The target is the Terminase ATPase subunit N-terminal domain-containing protein from Nitrospirota.

Target sequence: MLYWTYSKQQIAAIFGVNRSTVYSWEGRGLPVRRPERSGRPAKVDFEEALRWFLDYEEIRGTSKEGLEILEKAIRERKAKYYG

Starting minibinder: DRLRVRIRSATFTAEVEVDRARDRAFLEARRNGSEEPLLALPLRLRFSSDRAARAMAERVARILYRYLAERQ

Predicted structure:
């Protein structure tokens, strides 16, 4: 099976979003492969990105489970702050 | 409960099928006439409404089609 990897710019084009959106996704957990040697561009596997995108959309408020996860995280943060 | 979104050209077919009763979706991207798809992905996905499922299926079908076009 062929593995196809893309630049973050190519991923933006495939997903129909701005390049800055993909950078934001990286900060929120989009899987990006870093090369062993620095200076080479980061690469993104499309299937991994698609799976992450679907999980991200589900959490962002399209599902009850996603909302419950968010609410739990907020409660735990408040308890840590005041506890 | 079953929803199918398909984008088809002479060369490529991208399809998303959602079965809300089973909390499942199936994504497929293929070159027409090929026995082996370029991507065939079963997923467990739950949606809060039929509207949410349709919106996601339409968006994902477009993403799959652009993926096929990028490989040309």
């Amino acid at each position: 099976m062929l593995y196809w990897t893309y630049s973050k710019q190519q991923i933006a084009a495939i997903f129909g979003v701005n390049r800055s959106t993909v950078y934001s996704w990286e900060g929120r957990g989009l899987p990006v492969r870093r090369p062993e040697r620095s200076g080479r561009p980061a690469k993104v596997d499309f299937e991994e990105a698609l799976r992450w995108f679907l999980d991200y959309e589900e959490i962002r408020g399209t599902s009850k489970e996603g909302l419950e996860i968010l609410e739990k995280a907020i409660r735990e943060r408040k308890a840590k702050y005041y506890g | 409960d079953r929803l199918r979104v398909r984008i088809r050209s002479a060369t490529f077919t991208a399809e998303v099928e959602v079965d809300r009763a089973r909390d499942r979706a199936f994504l497929e991207a293929r070159r027409n006439g090929s026995e082996e798809p370029l991507l065939a992905l079963p997923l467990r996905l739950r949606f809060s409404s039929d509207r949410a499922a349709r919106a996601m299926a339409e968006r994902v079908a477009r993403i799959l089609y652009r993926y096929l076009a990028e490989r040309q």

All structures and binding changes described here are computed predictions, unconfirmed by measurement.

## Variant 1

Together, L41F, I63T, L64I and R66K are expected to weaken binding relative to the starting design, which remains the template, the best design so far. In it, strand residue Leu41 rests against target Glu47 and Arg51. On the binder's helix, Ile63 meets target Phe15, Phe46 and Phe53, Leu64 meets target Phe46, and Arg66 meets target Ile14. The variant cannot be placed reliably, and no single mutation can be blamed.

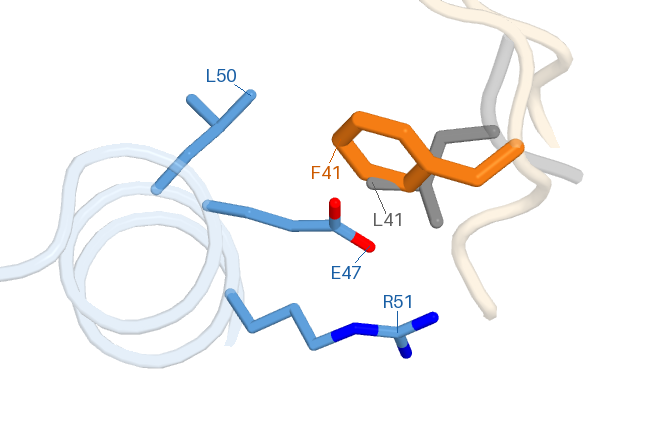
L41F overlaid on the template's pose, with the old side chain gray, the new one orange, and target Glu47, Leu50 and Arg51 blue. In every panel, a dashed line is a polar contact in that particular model; the text goes by what most predictions agree on, which may be fewer bonds.

## Variant 2

With L64I alone, the binder's predicted hold loosens greatly, so the template stays. Binder Leu64 lies against target Phe46, while the isoleucine variant has no dependable pose. Isoleucine is similarly hydrophobic but branches closer to the backbone, suggesting that shape matters at this helical position.

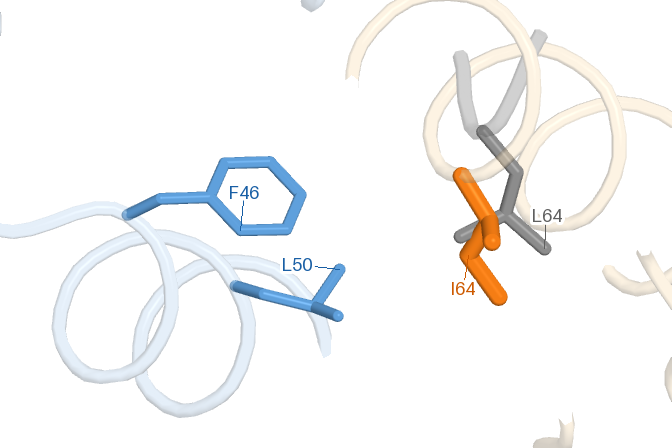
L64I beside target Phe46 and Leu50.

## Variant 3

The binder bearing L27R, L39I, R66F and E70L is predicted to fall far short of the template and is dropped. The template's strand residues Leu27 and Leu39 touch target Leu50 and Phe46 respectively, while its Arg66 and Glu70 meet target Ile14. Putting a charge beside hydrophobic target Leu50 may be costly, but the variant's placement is too uncertain to tell.

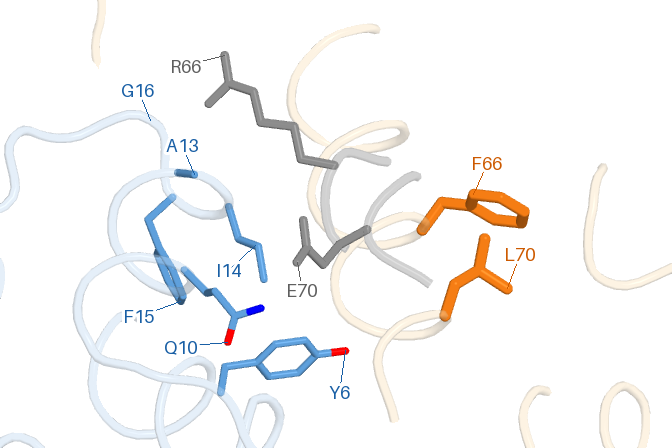
E70L and R66F overlaid on the template's pose, near target Tyr6, Gln10 and Ile14.

## Variant 4

The I63T variant is modelled to bind less tightly than the template and is set aside. Binder Ile63 sits among three target phenylalanines, whereas Thr63 hydrogen-bonds to target Glu47 in a different pose. A small polar side chain probably covers that aromatic patch poorly.

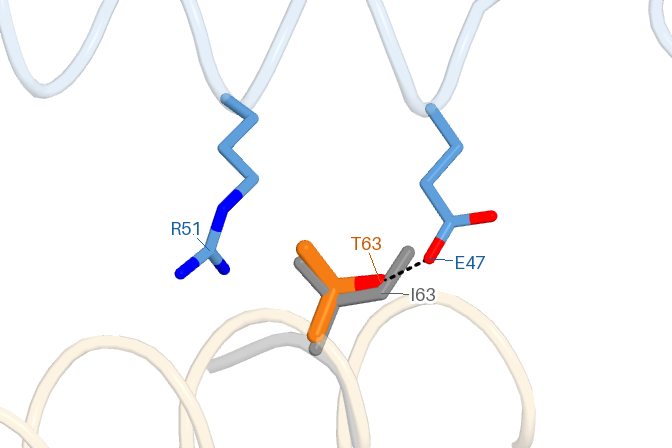
I63T near target Glu47 and Arg51, with the template overlaid on the new pose.

## Variant 5

For L45R with R71E, the computed effect on binding is unfavorable, and neither is kept. In one binder loop, Arg45 retains leucine's contact with target Leu54, hydrogen-bonds to that residue's backbone and forms a salt bridge with target Glu58. Binder Glu71 still touches target Trp4 and adds hydrogen bonds to it and to target Tyr6. However, the pose shifts and binder Leu27 leaves target Leu50. New polar bonds need not help, since they replace bonds to water.

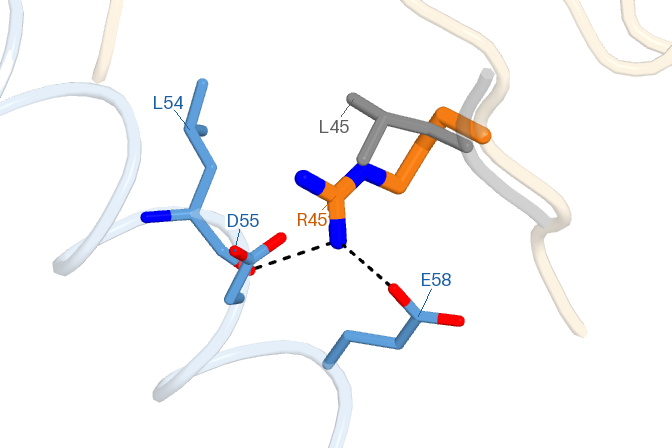
L45R beside target Leu54, Asp55 and Glu58.

## Variant 6

R59L is expected to weaken binding, so arginine stays. From the binder's helix, Arg59 leans on target Phe53 and forms a salt bridge with target Glu57. Leucine cannot supply that charge pairing, a plausible explanation, although the variant has no reliable pose to check.

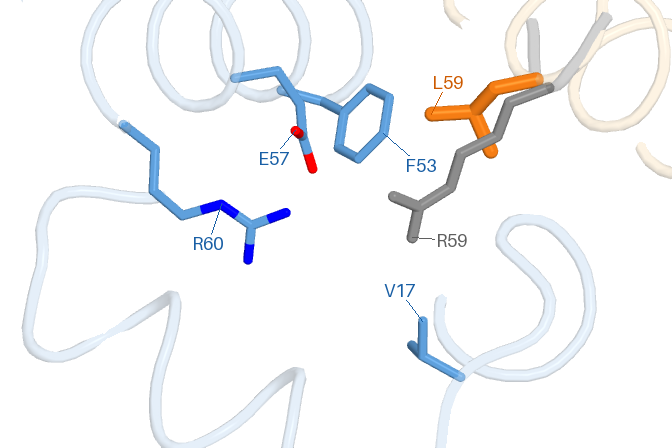
R59L overlaid on the template's pose, near target Phe53, Glu57 and Arg60.

## Variant 7

With L45I, the predicted hold loosens, and the template is unchanged. Binder Leu45 sits against target Leu54, which Ile45 only grazes. Binder Leu43 picks up contact with that target leucine, apparently without compensating. As at binder position 64, leucine's shape seems to fit better than its isomer's.

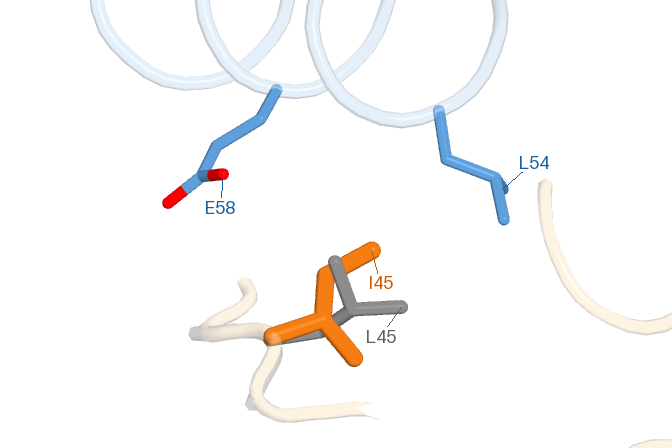
L45I beside target Leu54 and Glu58.

## Variant 8

The binder bearing R46A and I63M is predicted to perform much like the template, which is retained. The backbone hydrogen bond linking binder residue 46 to target Glu58 disappears, and in a different pose binder Met63 meets target Leu50 instead of the phenylalanines. Similar outcomes can thus hide different interfaces.

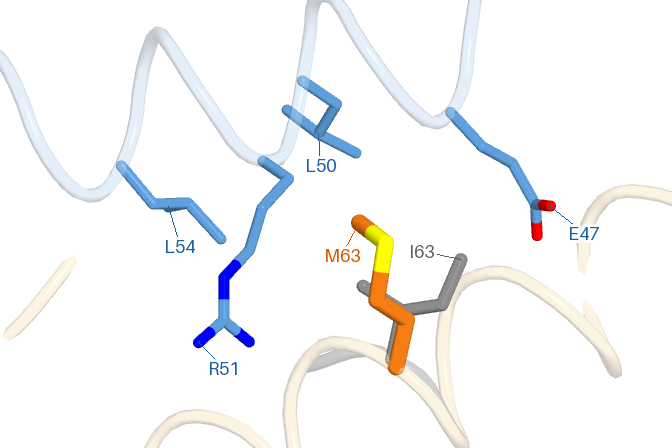
I63M near target Leu50 and Leu54, with the template overlaid on the new pose.

## Variant 9

The variant with R44P and R66N is modelled to bind more tightly and becomes the template. Binder Arg44 has no stable partner, but Pro44 reaches target Gly66 from the strand. Binder Asn66 keeps the contact with target Ile14 and adds a hydrogen bond to its backbone. The pose shifts, separating binder Leu27 from target Leu50, and binder Leu41 from target Glu47 and Arg51. Either mutation, or both, could account for the gain.

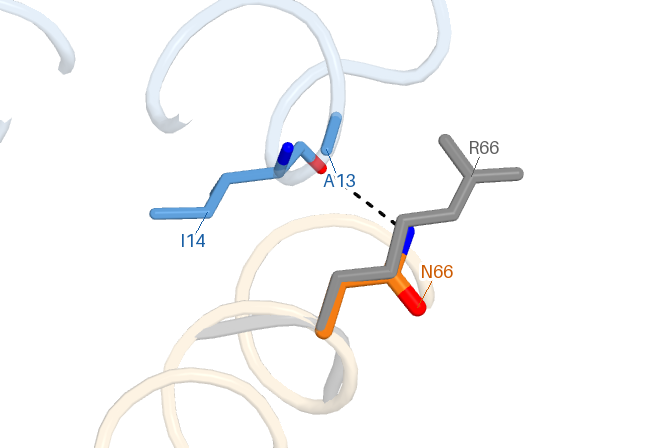
R66N near target Ala13 and Ile14, with the previous template overlaid on the new pose.

## Variant 10

For L38K, the computed effect on binding is favorable, and it joins the template. This binder strand position keeps its backbone hydrogen bond to target Arg77, while neighboring Leu39 gains contact with target Phe46. Lysine itself adds no contact, so the benefit may be indirect.

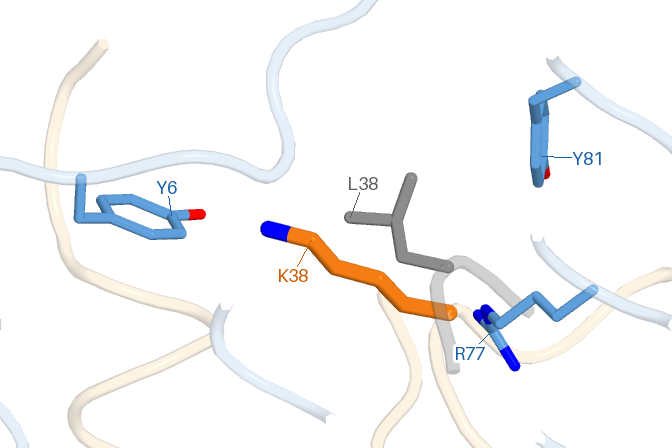
L38K beside target Tyr6, Arg77 and Tyr81.

## Variant 11

D1S, L43R, N66R and Y67W together are expected to improve binding, and all enter the template. Binder Leu43 touches target Leu54 and Leu70. Arg43 keeps the first contact and adds salt bridges to target Asp55 and Glu58, which suits a side chain with a hydrocarbon stem and a positive tip. Binder Trp67 retains tyrosine's contacts with target Tyr6 and Phe46, extends its larger ring to target Trp4 and Ile14, and hydrogen-bonds to that same Tyr6.

The binder's restored Arg66 still touches target Ile14 but gives up the hydrogen bond, and its residue 1 has no lasting contact before or after. As the pose shifts, binder Leu27, Leu45 and Gln72 engage target Leu50, Glu58 and Thr5 respectively, while binder Leu39 leaves target Phe46. L43R and Y67W are plausible contributors, but neither is tested alone.

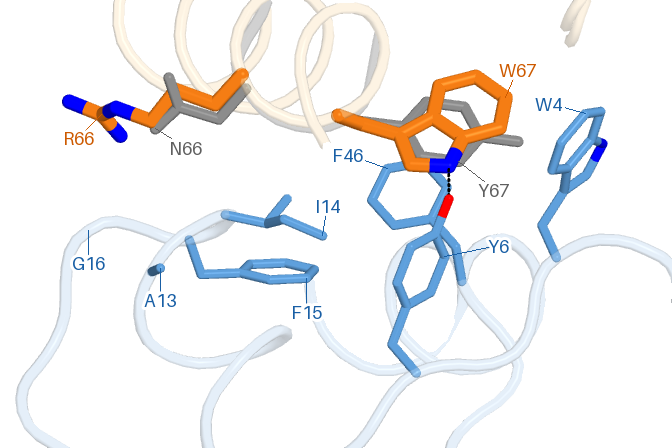
Y67W and N66R beside target Trp4, Tyr6, Ile14 and Phe46.

## Variant 12

With L41I and V60L, the predicted hold is about the same, so the template stays. Binder residue 41 still meets target Arg51, and binder Leu60 presses on target Phe53 and Leu54, which valine only brushes. Losses elsewhere may offset this: binder Leu45 leaves target Glu58, and binder Gln72 loses its hydrogen bond to target Thr5.

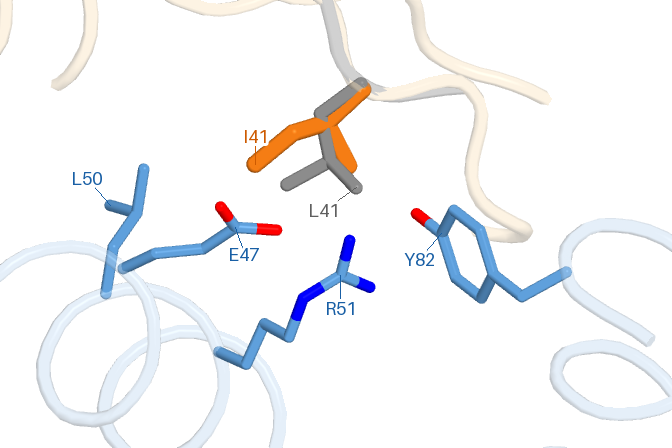
L41I near target Glu47 and Arg51, with the template overlaid on the new pose.

## Variant 13

The binder bearing L27M and V60I is predicted to roughly match the template, and neither mutation is kept. Binder residue 27 moves from target Leu50 to Leu54, which binder Ile60 also reaches. Binder Met56 gains target Phe53, but the hydrogen bond to target Thr5 goes again. These hydrophobic swaps seem to redistribute contact without net benefit.

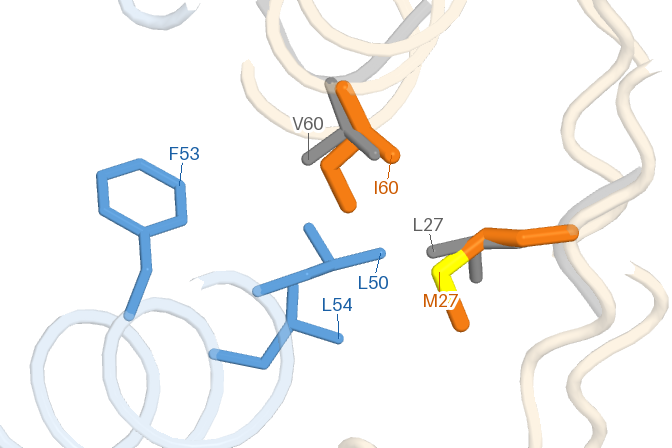
L27M and V60I beside target Leu50, Phe53 and Leu54.

## Variant 14

The L41I variant is modelled to bind about as tightly as the template, which stays. Binder Ile41 keeps target Arg51 and also touches target Glu47. Those flexible side chains may accommodate either isomer, unlike the surroundings of binder positions 45 and 64.

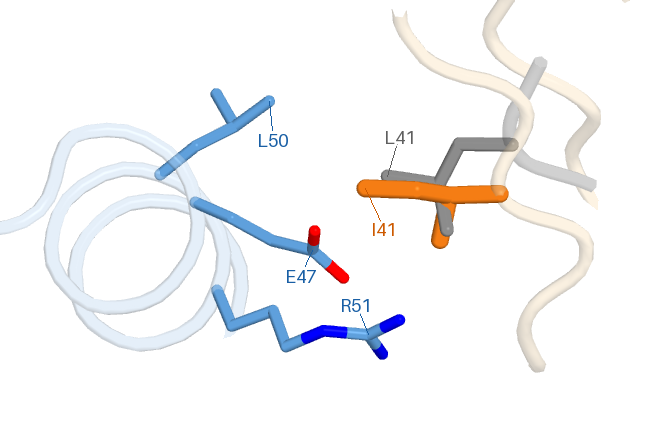
L41I beside target Glu47, Leu50 and Arg51.

## Variant 15

For L45K with M56N, the computed effect on binding is strongly unfavorable, and both are dropped. Binder Lys45 adds a salt bridge to the existing contact with target Glu58, but on the binder's helix, the shorter Asn56 loses methionine's contact with target Glu57. The pose shifts, and binder Leu27, Lys38 and Leu41 part from target Leu50, Trp4 and Arg51 respectively. The salt bridge apparently cannot repay so much lost packing.

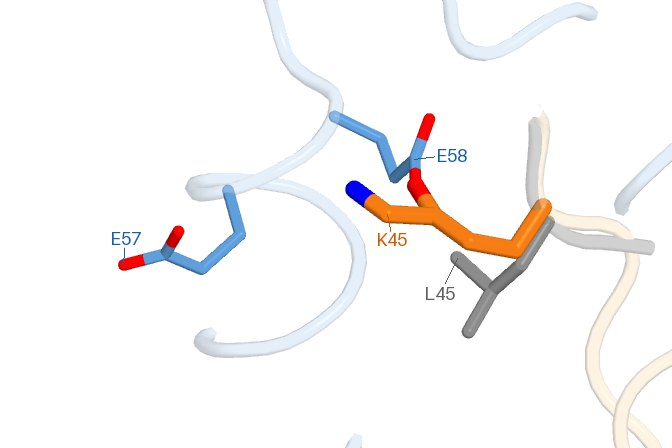
L45K near target Glu57 and Glu58, with the template overlaid on the new pose.

## Variant 16

Q72E is expected to leave binding about as it is, so the template stays. The binder's terminal Gln72 hydrogen-bonds to the backbone of target Thr5, whereas Glu72 merely skims target Trp4. That bond seems to contribute little, perhaps because chain ends are mobile.

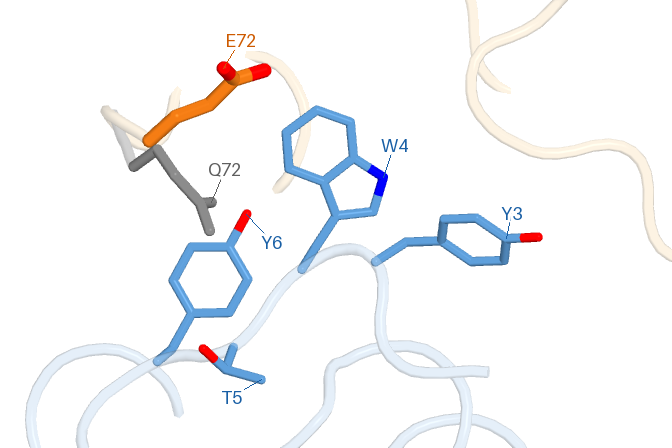
Q72E beside target Trp4 and Thr5.

## Variant 17

With I63H and W67Y, the predicted hold loosens greatly, and neither is kept. Polar histidine replaces the binder isoleucine facing the target's phenylalanines, while tyrosine shrinks the ring spanning target Trp4, Tyr6, Ile14 and Phe46. Both could erode hydrophobic packing, but no trustworthy pose emerges and their effects cannot be separated.

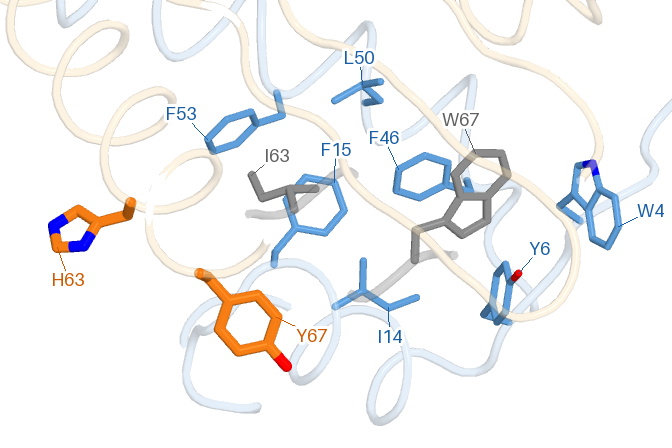
W67Y and I63H overlaid on the template's pose, near target Trp4, Tyr6, Phe15, Phe46 and Phe53.

## Variant 18

The binder bearing L39K and R46H is predicted to fall far below the template and is dropped. Binder Leu39 touches target Glu47, yet Lys39 finds no stable partner despite its opposite charge. Binder His46 makes a backbone hydrogen bond to target Glu58, which Arg46 hardly reaches, and binder Arg71 gains target Trp4. Meanwhile, binder Leu27, Lys38 and Leu41 lose the same contacts as in variant 15, which may explain the decline.

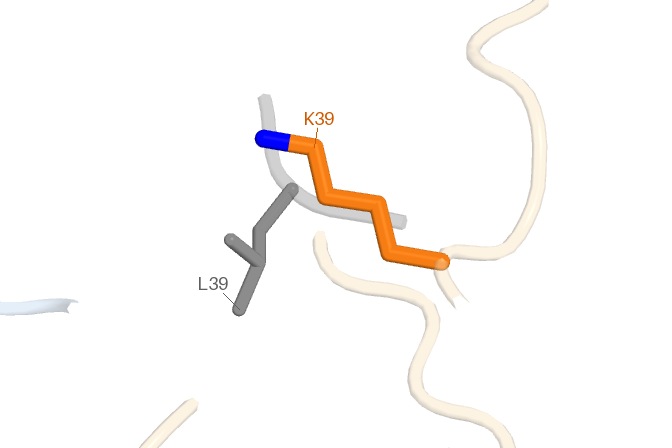
L39K with the template overlaid on the new pose and no target residue near enough to draw.

## The resulting design

The best design overall is variant 11: SRLRVRIRSATFTAEVEVDRARDRAFLEARRNGSEEPKLALPRPLRFSSDRAARAMAERVARILYRWLAERQ

It differs from the start by D1S, L38K, L43R, R44P and Y67W. It is predicted to bind far better than the starting design, and its interface is modelled with confidence.

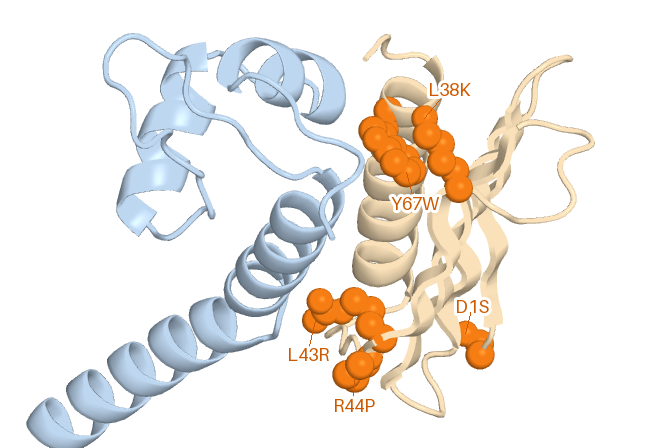
The final complex, with the target pale blue, the binder pale orange and side chains that differ from the start as orange spheres.

The predictions favor a binder helix that covers the target's aromatic surface: Ile63 against target Phe15, Phe46 and Phe53, Leu64 against target Phe46, and a broad ring such as Trp67 reaching target Trp4, Tyr6 and Ile14. Where hydrophobic and acidic target residues adjoin, the favored binder uses arginine, with Arg59 at target Phe53 and Glu57, and Arg43 at target Leu54, Asp55 and Glu58. It also keeps Lys38, Leu45 and hydrophobic side chains at positions 27, 39 and 56.

Binder positions 41, 60 and 72 appear to tolerate conservative changes. The predictions disfavor polar residues at binder position 63, isoleucine at 45 or 64, leucine at 59, and new salt bridges that come at the expense of existing packing.